Side-chain substitutions in a minibinder against a lactose/cellobiose PTS IIB subunit

The surface this binder covers is mostly helical, with a few loop residues, and mixes hydrophobic side chains, glycines and polar groups. It belongs to subunit IIB of a lactose/cellobiose PTS transporter from Lactobacillales. Every structure and binding outcome here comes from computation, not from experiment.

Target sequence: METPAITHQTTKDPESIPTPSLVTDKEINVLVLCAGAGTSAMLANAITEGAEAYHQPIHAQAGAYGSHYDIMQDYDMVVLAPQVNSYYEDIKADTDRLGIKLIATEGAEYIGLTRNPKAAIDFVLAQF

Starting binder, 64 residues: VVFFNFPANSPESIDDVKLVISLYAPYDDLSDEEIFRRVRNEYGDVMSEDEIELFRRRWREYRQ

Predicted starting complex, target first:
Amino acid sequence: METPAITHQTTKDPESIPTPSLVTDKEINVLVLCAGAGTSAMLANAITEGAEAYHQPIHAQAGAYGSHYDIMQDYDMVVLAPQVNSYYEDIKADTDRLGIKLIATEGAEYIGLTRNPKAAIDFVLAQF
Amino acid sequence: VVFFNFPANSPESIDDVKLVISLYAPYDDLSDEEIFRRVRNEYGDVMSEDEIELFRRRWREYRQ
């Protein structure tokens, strides 16, 4: 007899799918920061489009460095465009205090992500 | 959705070219030829040939 090592194999109820293992059930808000308005909107759109395709509760919005101080606390993750990487340490001080994840990007990586929703959402998911 | 390319004179391509210019601006000691070589090597897989040519034209204007 034996300790029936058992009913735990039934933890897979119908509503319990593997997809949430990549992201929690809560809404995830992402802020993409750049020095200007252009390419951050492209990446935010790519992330949002990718999240929609993969049924992830992830939403992204674009912002400019400087204006982020007023809104950054509303986000779970901040993605930095490469031209604002010089401000990384200043931004990190704030994101660490607020419990916000901060990710910097490289130039070709960033441009590629803006053009590929699947890559963009994969990049975001990899941070969790 | 698959890898997406913009028309070379689109706002999106112009913004990407401006980004690359800003990233290379600190390299005052590099010749235009070396800048163009590095940009093609680094960005050739994510930017079209027309966008690389746009970069070259804009870079020469930037250094004027």

Initially, the binder's first helix lays Glu12, Asp15, Asp16, Leu19 and Leu23 against the target. Tyr43 joins from helix 2, Glu51 from helix 3, and Phe4, Phe6, Val46 and Met47 from loops. Each variant is built on, and compared with, the best design so far, called the template.

D16I, in helix 1, improves predicted binding. Asp16 touches target Ile111 and forms a salt bridge with target Arg115, whereas isoleucine lies against target Met42 and Ile111. Matching those nonpolar side chains apparently outweighs losing both the salt bridge and binder Met47's contact with Ile111. This variant becomes the template.

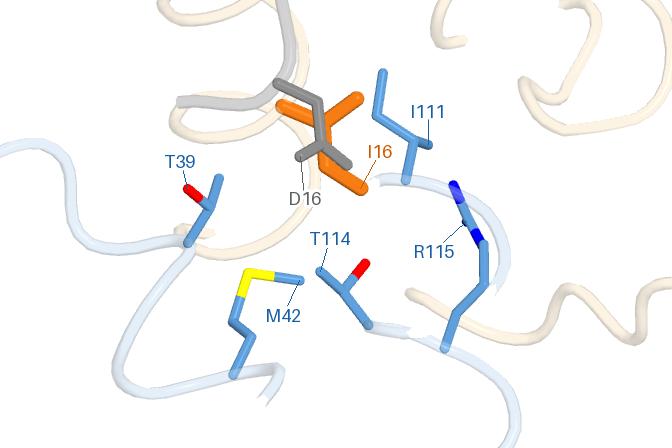
D16I, with the old side chain gray, the new one orange, and target residues including Met42, Ile111 and Arg115 blue. In every panel, a dashed line is a polar contact in that particular model; the text counts only contacts that most of the models share.

V2E, in the N-terminal loop, leaves predicted binding essentially unchanged. Valine only grazes target Gly112, Arg115 and Asn116, and glutamate only grazes Asn116, so there is probably little to gain or lose. The template keeps valine.

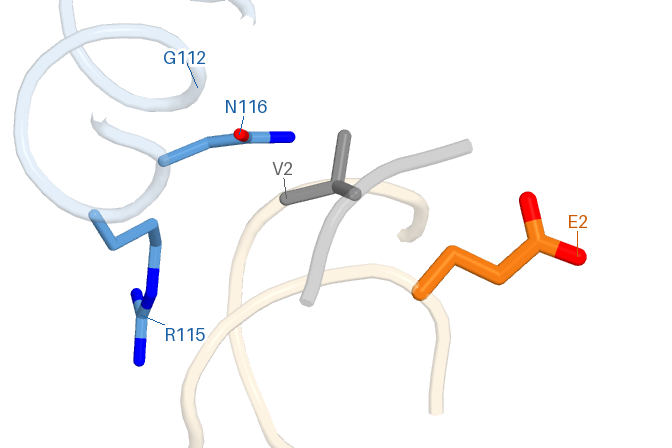
V2E beside target Gly112, Arg115 and Asn116.

L23V, in helix 1, comes out behind in the prediction. Leucine rests on target Pro82 and Gln83, while valine makes no lasting contact. Although still hydrophobic, it is likely too short to reach them, and Leu23 stays.

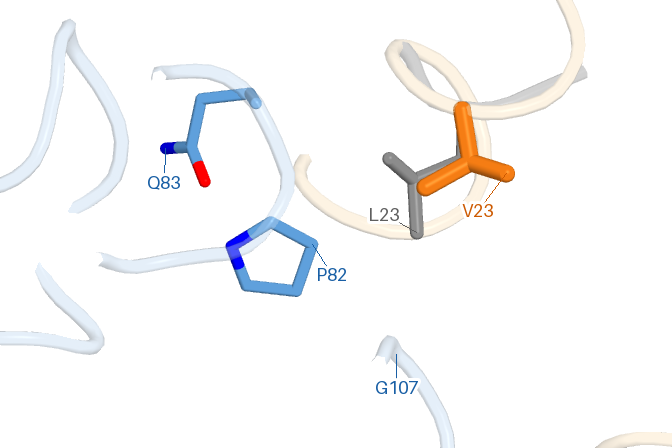
L23V with target Pro82, Gln83 and Gly107.

With F6E and E51F together, predicted affinity decreases sharply. Binder Phe6 gives up its contact with target Met42, and its replacement forms a salt bridge with target Arg115, while position 51 loses its own bridge to that arginine. Binder Val46 also loses its backbone hydrogen bond to Arg115 and its contact with target Ala108. Relocating the charge does not appear to cover these losses, though neither substitution is tested alone.

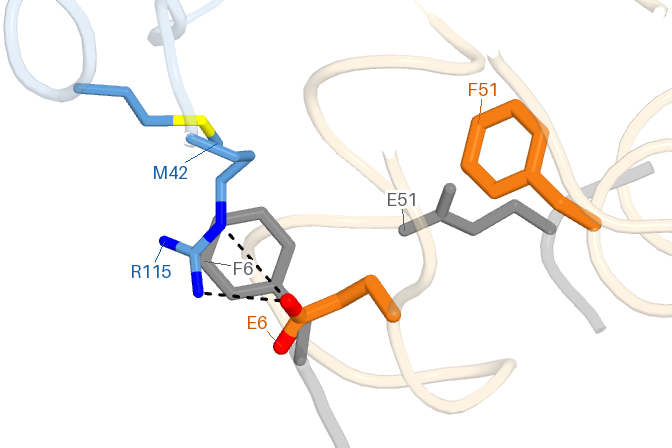
F6E and E51F near target Met42 and Arg115.

L19M, in helix 1, is expected to hurt binding. Leucine sits among target Thr39, Gln83, Tyr110 and Ile111. Methionine keeps most of these neighbors but exchanges Ile111 for Pro82, suggesting that branched leucine fits this spot better than a flexible, unbranched chain.

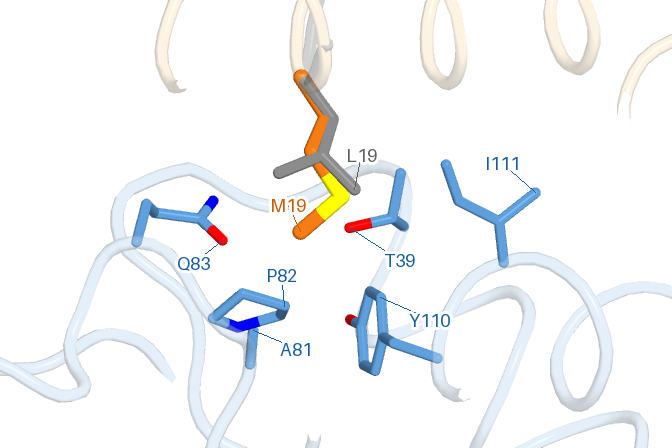
L19M among target Thr39, Pro82, Gln83, Tyr110 and Ile111.

Pairing Y43V with E51W greatly reduces predicted binding. In the template, Tyr43 covers target Gly107, Ala108 and Ile111, and Glu51 pairs with target Arg115. The variant cannot be placed reliably on the target, so its contacts are unknown. Losing the broad ring, the negative charge or both could be responsible.

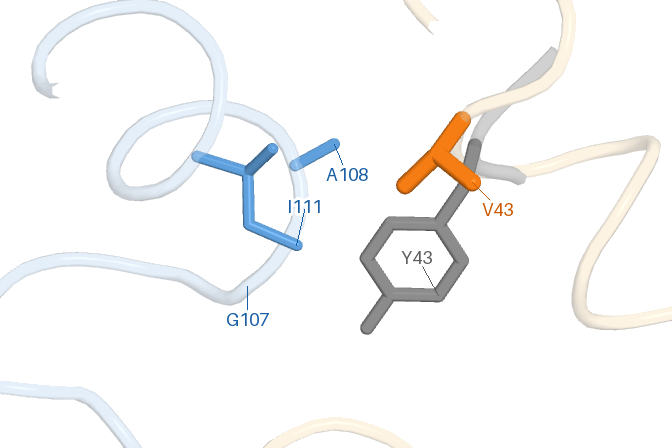
Y43V laid onto the template's pose, with target Gly107, Ala108 and Ile111.

L23E lowers predicted affinity. Like valine, glutamate fails to hold leucine's contacts with target Pro82 and Gln83. It is longer than valine, but a carboxylate is presumably a poor partner for the nonpolar proline ring.

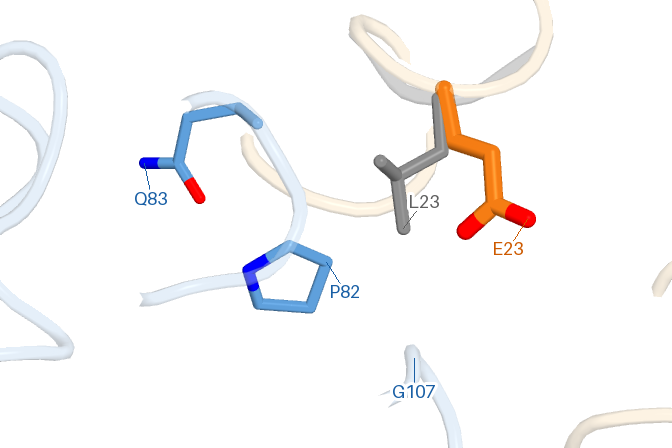
L23E near target Pro82, Gln83 and Gly107.

D15H with L23W comes out about level in the prediction. Histidine keeps Asp15's contact with target Gly38 and adds target Met42. Tryptophan retains target Pro82 and trades Gln83 for Gly107 and Ile111, while binder Leu19 loses Gln83 and Ile111. Gains and losses may cancel, and neither substitution is carried forward.

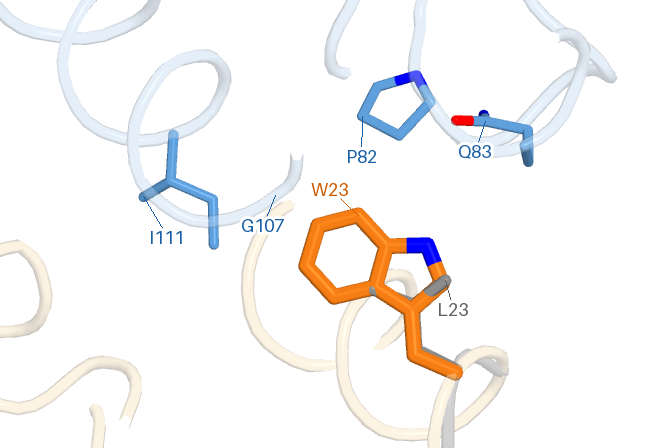
L23W with target Pro82, Gln83, Gly107 and Ile111, the old binder laid onto the new pose.

Combining L23V with V46E puts the variant far behind in the prediction. Binder Val23 merely brushes target Gln83. In the loop after helix 2, Glu46 keeps valine's contacts with target Ala108 and Ile111 and the backbone hydrogen bond to Arg115, but loses Gly112. New contacts from binder Val1 and Phe4 do not rescue it. Since L23V alone costs less, V46E probably adds harm by setting a charge against a nonpolar patch.

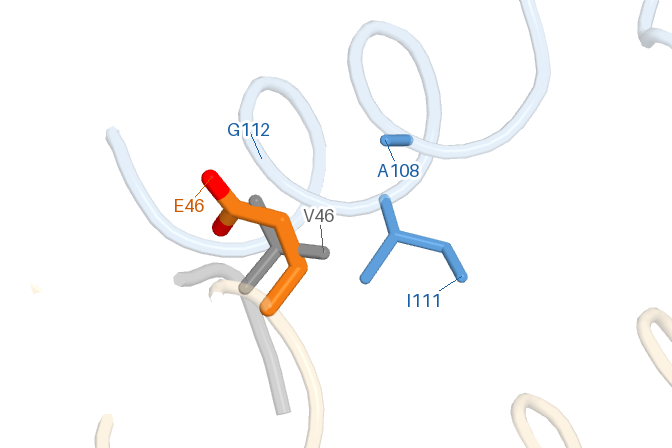
V46E against target Ala108, Ile111 and Gly112.

F4L and D28P, both in loops, make no appreciable difference to predicted binding. Phe4 leans on target Arg115. Leu4 does too, adding target Pro117 and hydrogen bonds from its backbone to Arg115, including a main-chain pairing. Binder position 28 stays off the interface. The extra contacts bring no evident gain, and the template stands.

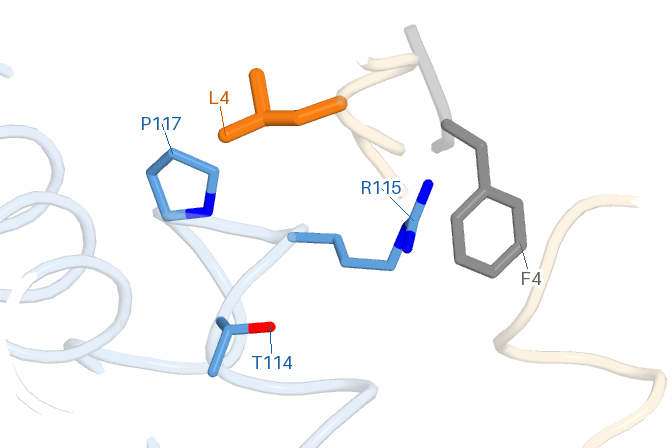
F4L with target Thr114, Arg115 and Pro117, the old binder laid onto the new pose.

L23V plus V46W is expected to hurt badly. No dependable bound arrangement emerges, so the new contacts cannot be read. The loss exceeds that of L23V alone, which suggests that tryptophan is too bulky for Val46's place against target Ala108, Ile111 and Gly112.

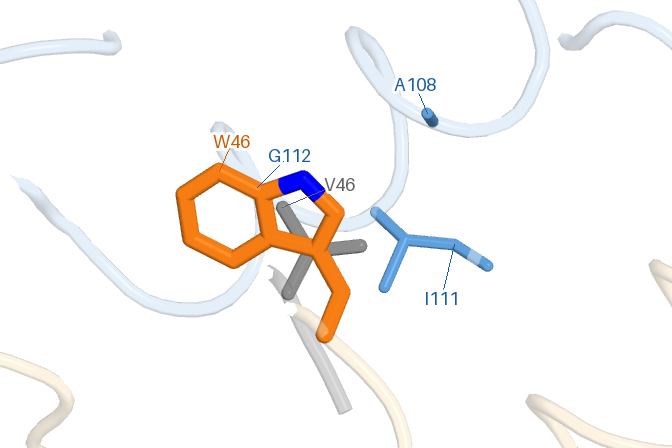
V46W with target Ala108, Ile111 and Gly112.

For D15Y with L19Y, predicted binding is much reduced. Tyr15 touches target Gly38 and Met42, and Tyr19 keeps leucine's partners while adding target Pro82, which binder Leu23 loses. The larger ring at 19 may crowd its neighbor, but the contacts alone do not explain so large a drop.

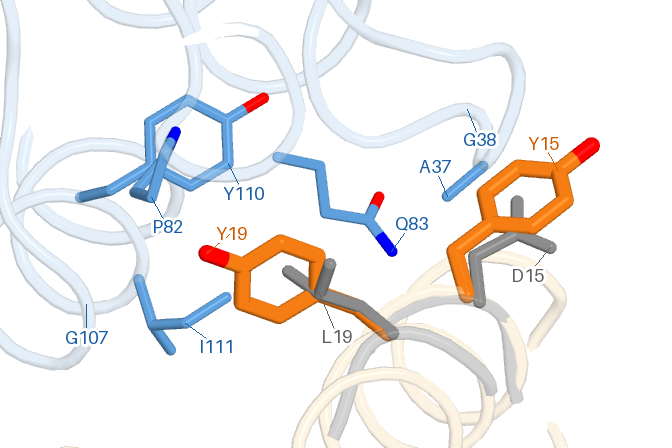
L19Y and D15Y with target Gly38, Pro82, Gln83 and Tyr110, the old binder laid onto the new pose.

V1N with D15A comes out ahead in the prediction. The binder's first residue loses a backbone hydrogen bond to target Asn116 and now just skims Asn116 and Lys118. Ala15 sits on target Gly38, as aspartate does. A small, uncharged group plausibly suits close approach to a glycine, although the credit cannot be divided. Both substitutions enter the template.

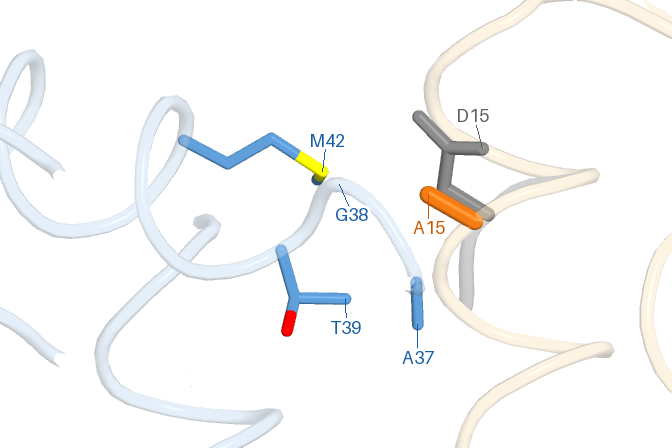
D15A beside target Ala37, Gly38, Thr39 and Met42.

With V2H, F4W, L19Y and V46M, predicted affinity falls steeply. Binder Val2 is peripheral, but Phe4 engages target Arg115 and Pro117, and Leu19 and Val46 both meet target Ile111. The variant's placement is too uncertain to give new contacts. L19Y again accompanies a large loss, making it a suspect without isolating it.

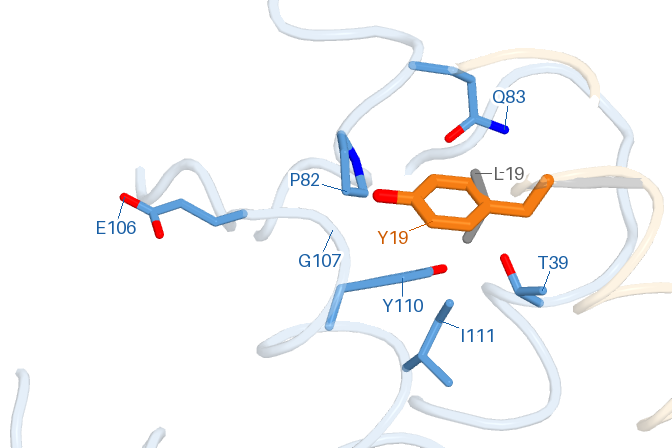
L19Y laid onto the template's pose, among target Thr39, Gln83, Tyr110 and Ile111.

With F4L, Y24F, V39A and R40E, predicted affinity increases. Leu4 keeps phenylalanine's interactions with target Arg115 and adds a hydrogen bond between their main chains, while losing target Pro117. Binder positions 24, in helix 1, and 39 and 40, in helix 2, have no lasting target contact before or after. Because F4L brings no gain alongside D28P, these others may contribute through the binder's own fold, but the contacts do not settle it. All four are carried forward.

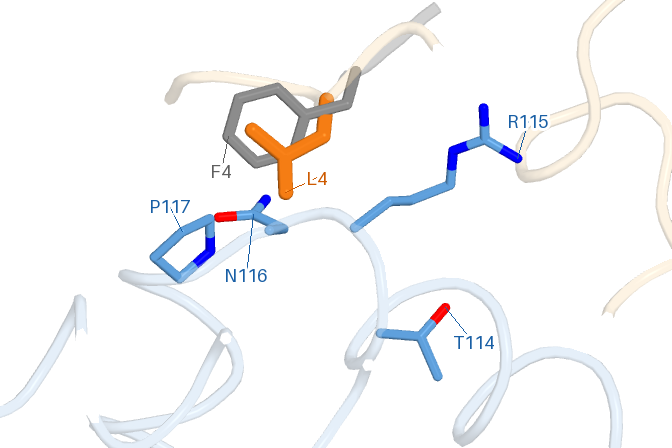
F4L beside target Thr114, Arg115, Asn116 and Pro117.

The loop substitutions V2P, S10T, D29E and D45E leave predicted binding about where it is. Pro2 loses valine's faint touch on target Arg115 and Asn116, and the others remain off the interface. Binder Leu4 loses part of its hold on Arg115 and Phe6 loses target Met42, with no evident cost. The template is retained.

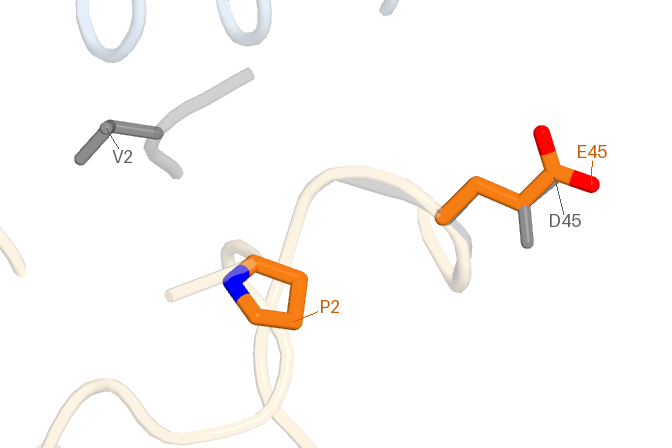
V2P and D45E, the old binder laid onto the new pose, with no target residue close enough to draw.

V2M is roughly neutral in the prediction. Methionine's backbone makes a hydrogen bond to target Asn116, which valine only brushes. As with V2E, this position seems to matter little, and valine stays.

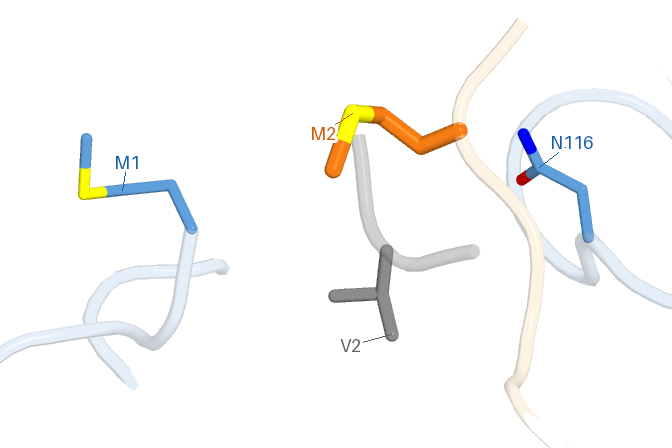
V2M with target Met1 and Asn116, the old binder laid onto the new pose.

Together, N1F, A15Y, L23Y and Y43H come out far behind in the prediction. Binder position 1 remains off the target, and Tyr15 reaches target Met42 as well as Gly38. Tyr23 leaves target Pro82 and Gln83 for Gly107, while His43 keeps target Gly107 and Ala108 but loses Ile111. The lost packing at 23 and 43 is a plausible cause, though bulk at 15 could also contribute.

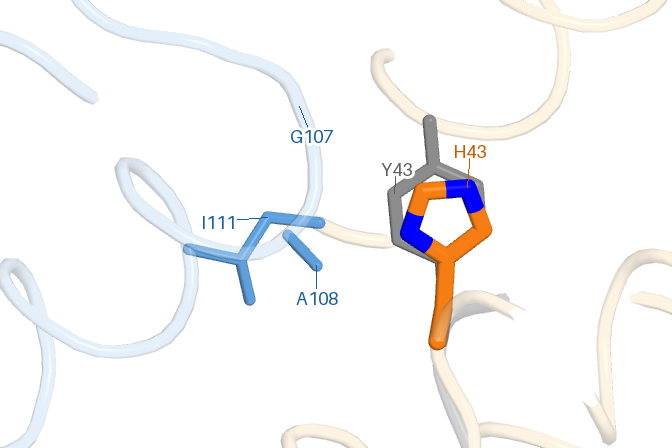
Y43H against target Gly107, Ala108 and Ile111.

L4Y, I16L, L19S and V20M strongly reduce predicted binding. In the template, Leu4 holds target Arg115, Ile16 and Leu19 press on target Ile111, and Val20 grazes it. The variant has no trustworthy bound model to compare. Small, polar serine would likely leave Leu19's site underfilled, but any of the four substitutions could share the blame.

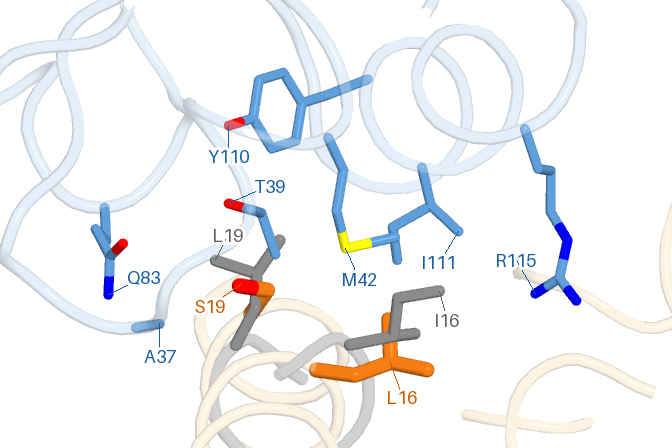
L19S and I16L laid onto the template's pose, with target Thr39, Met42, Gln83, Tyr110 and Ile111.

The best design overall is the template carrying V1N, F4L, D15A, D16I, Y24F, V39A and R40E. It comes out far ahead of the start in the prediction, and its interface is modelled with confidence.

Final sequence: NVFLNFPANSPESIAIVKLVISLFAPYDDLSDEEIFRRAENEYGDVMSEDEIELFRRRWREYRQ

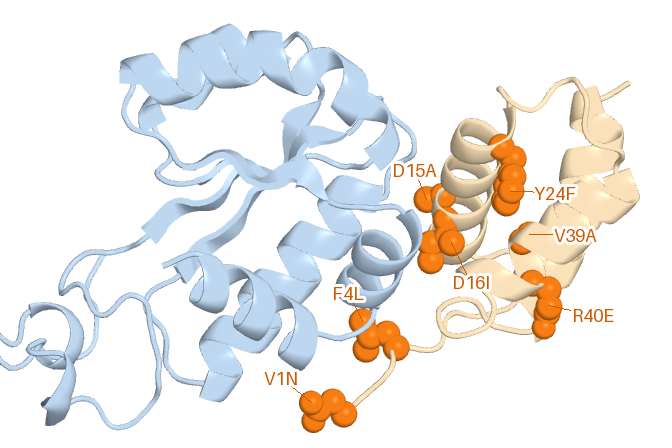
The final complex, with the target pale blue, the binder pale orange and side chains that differ from the start as orange spheres.

For this target, the predictions favor a hydrophobic face gathered around target Ile111. On binder helix 1, that means isoleucine at 16 between target Met42 and Ile111, leucine at 19 against target Thr39, Gln83, Tyr110 and Ile111, and leucine at 23 reaching target Pro82 and Gln83. Binder Tyr43 and a compact, nonpolar Val46 cover the target helix from Gly107 to Gly112. Alanine at 15 appears to suit target Gly38, although it is only tested with another change.

Target Arg115 is the other focus. The favored design surrounds it with binder Phe3, Leu4 and Phe6, backbone hydrogen bonds from Leu4 and Val46, and a salt bridge from Glu51. Binder position 2 tolerates quite different side chains.

The predictions argue against acidic residues at 16, 23 and probably 46, valine at 23, methionine at 19, and probably great bulk at 46. Tyrosine or serine at 19 and replacements of Phe6, Tyr43 or Glu51 also look risky, though that evidence comes only from combined substitutions. Larger side chains often touch more of this target without improving predicted binding, so fit seems a better guide than size.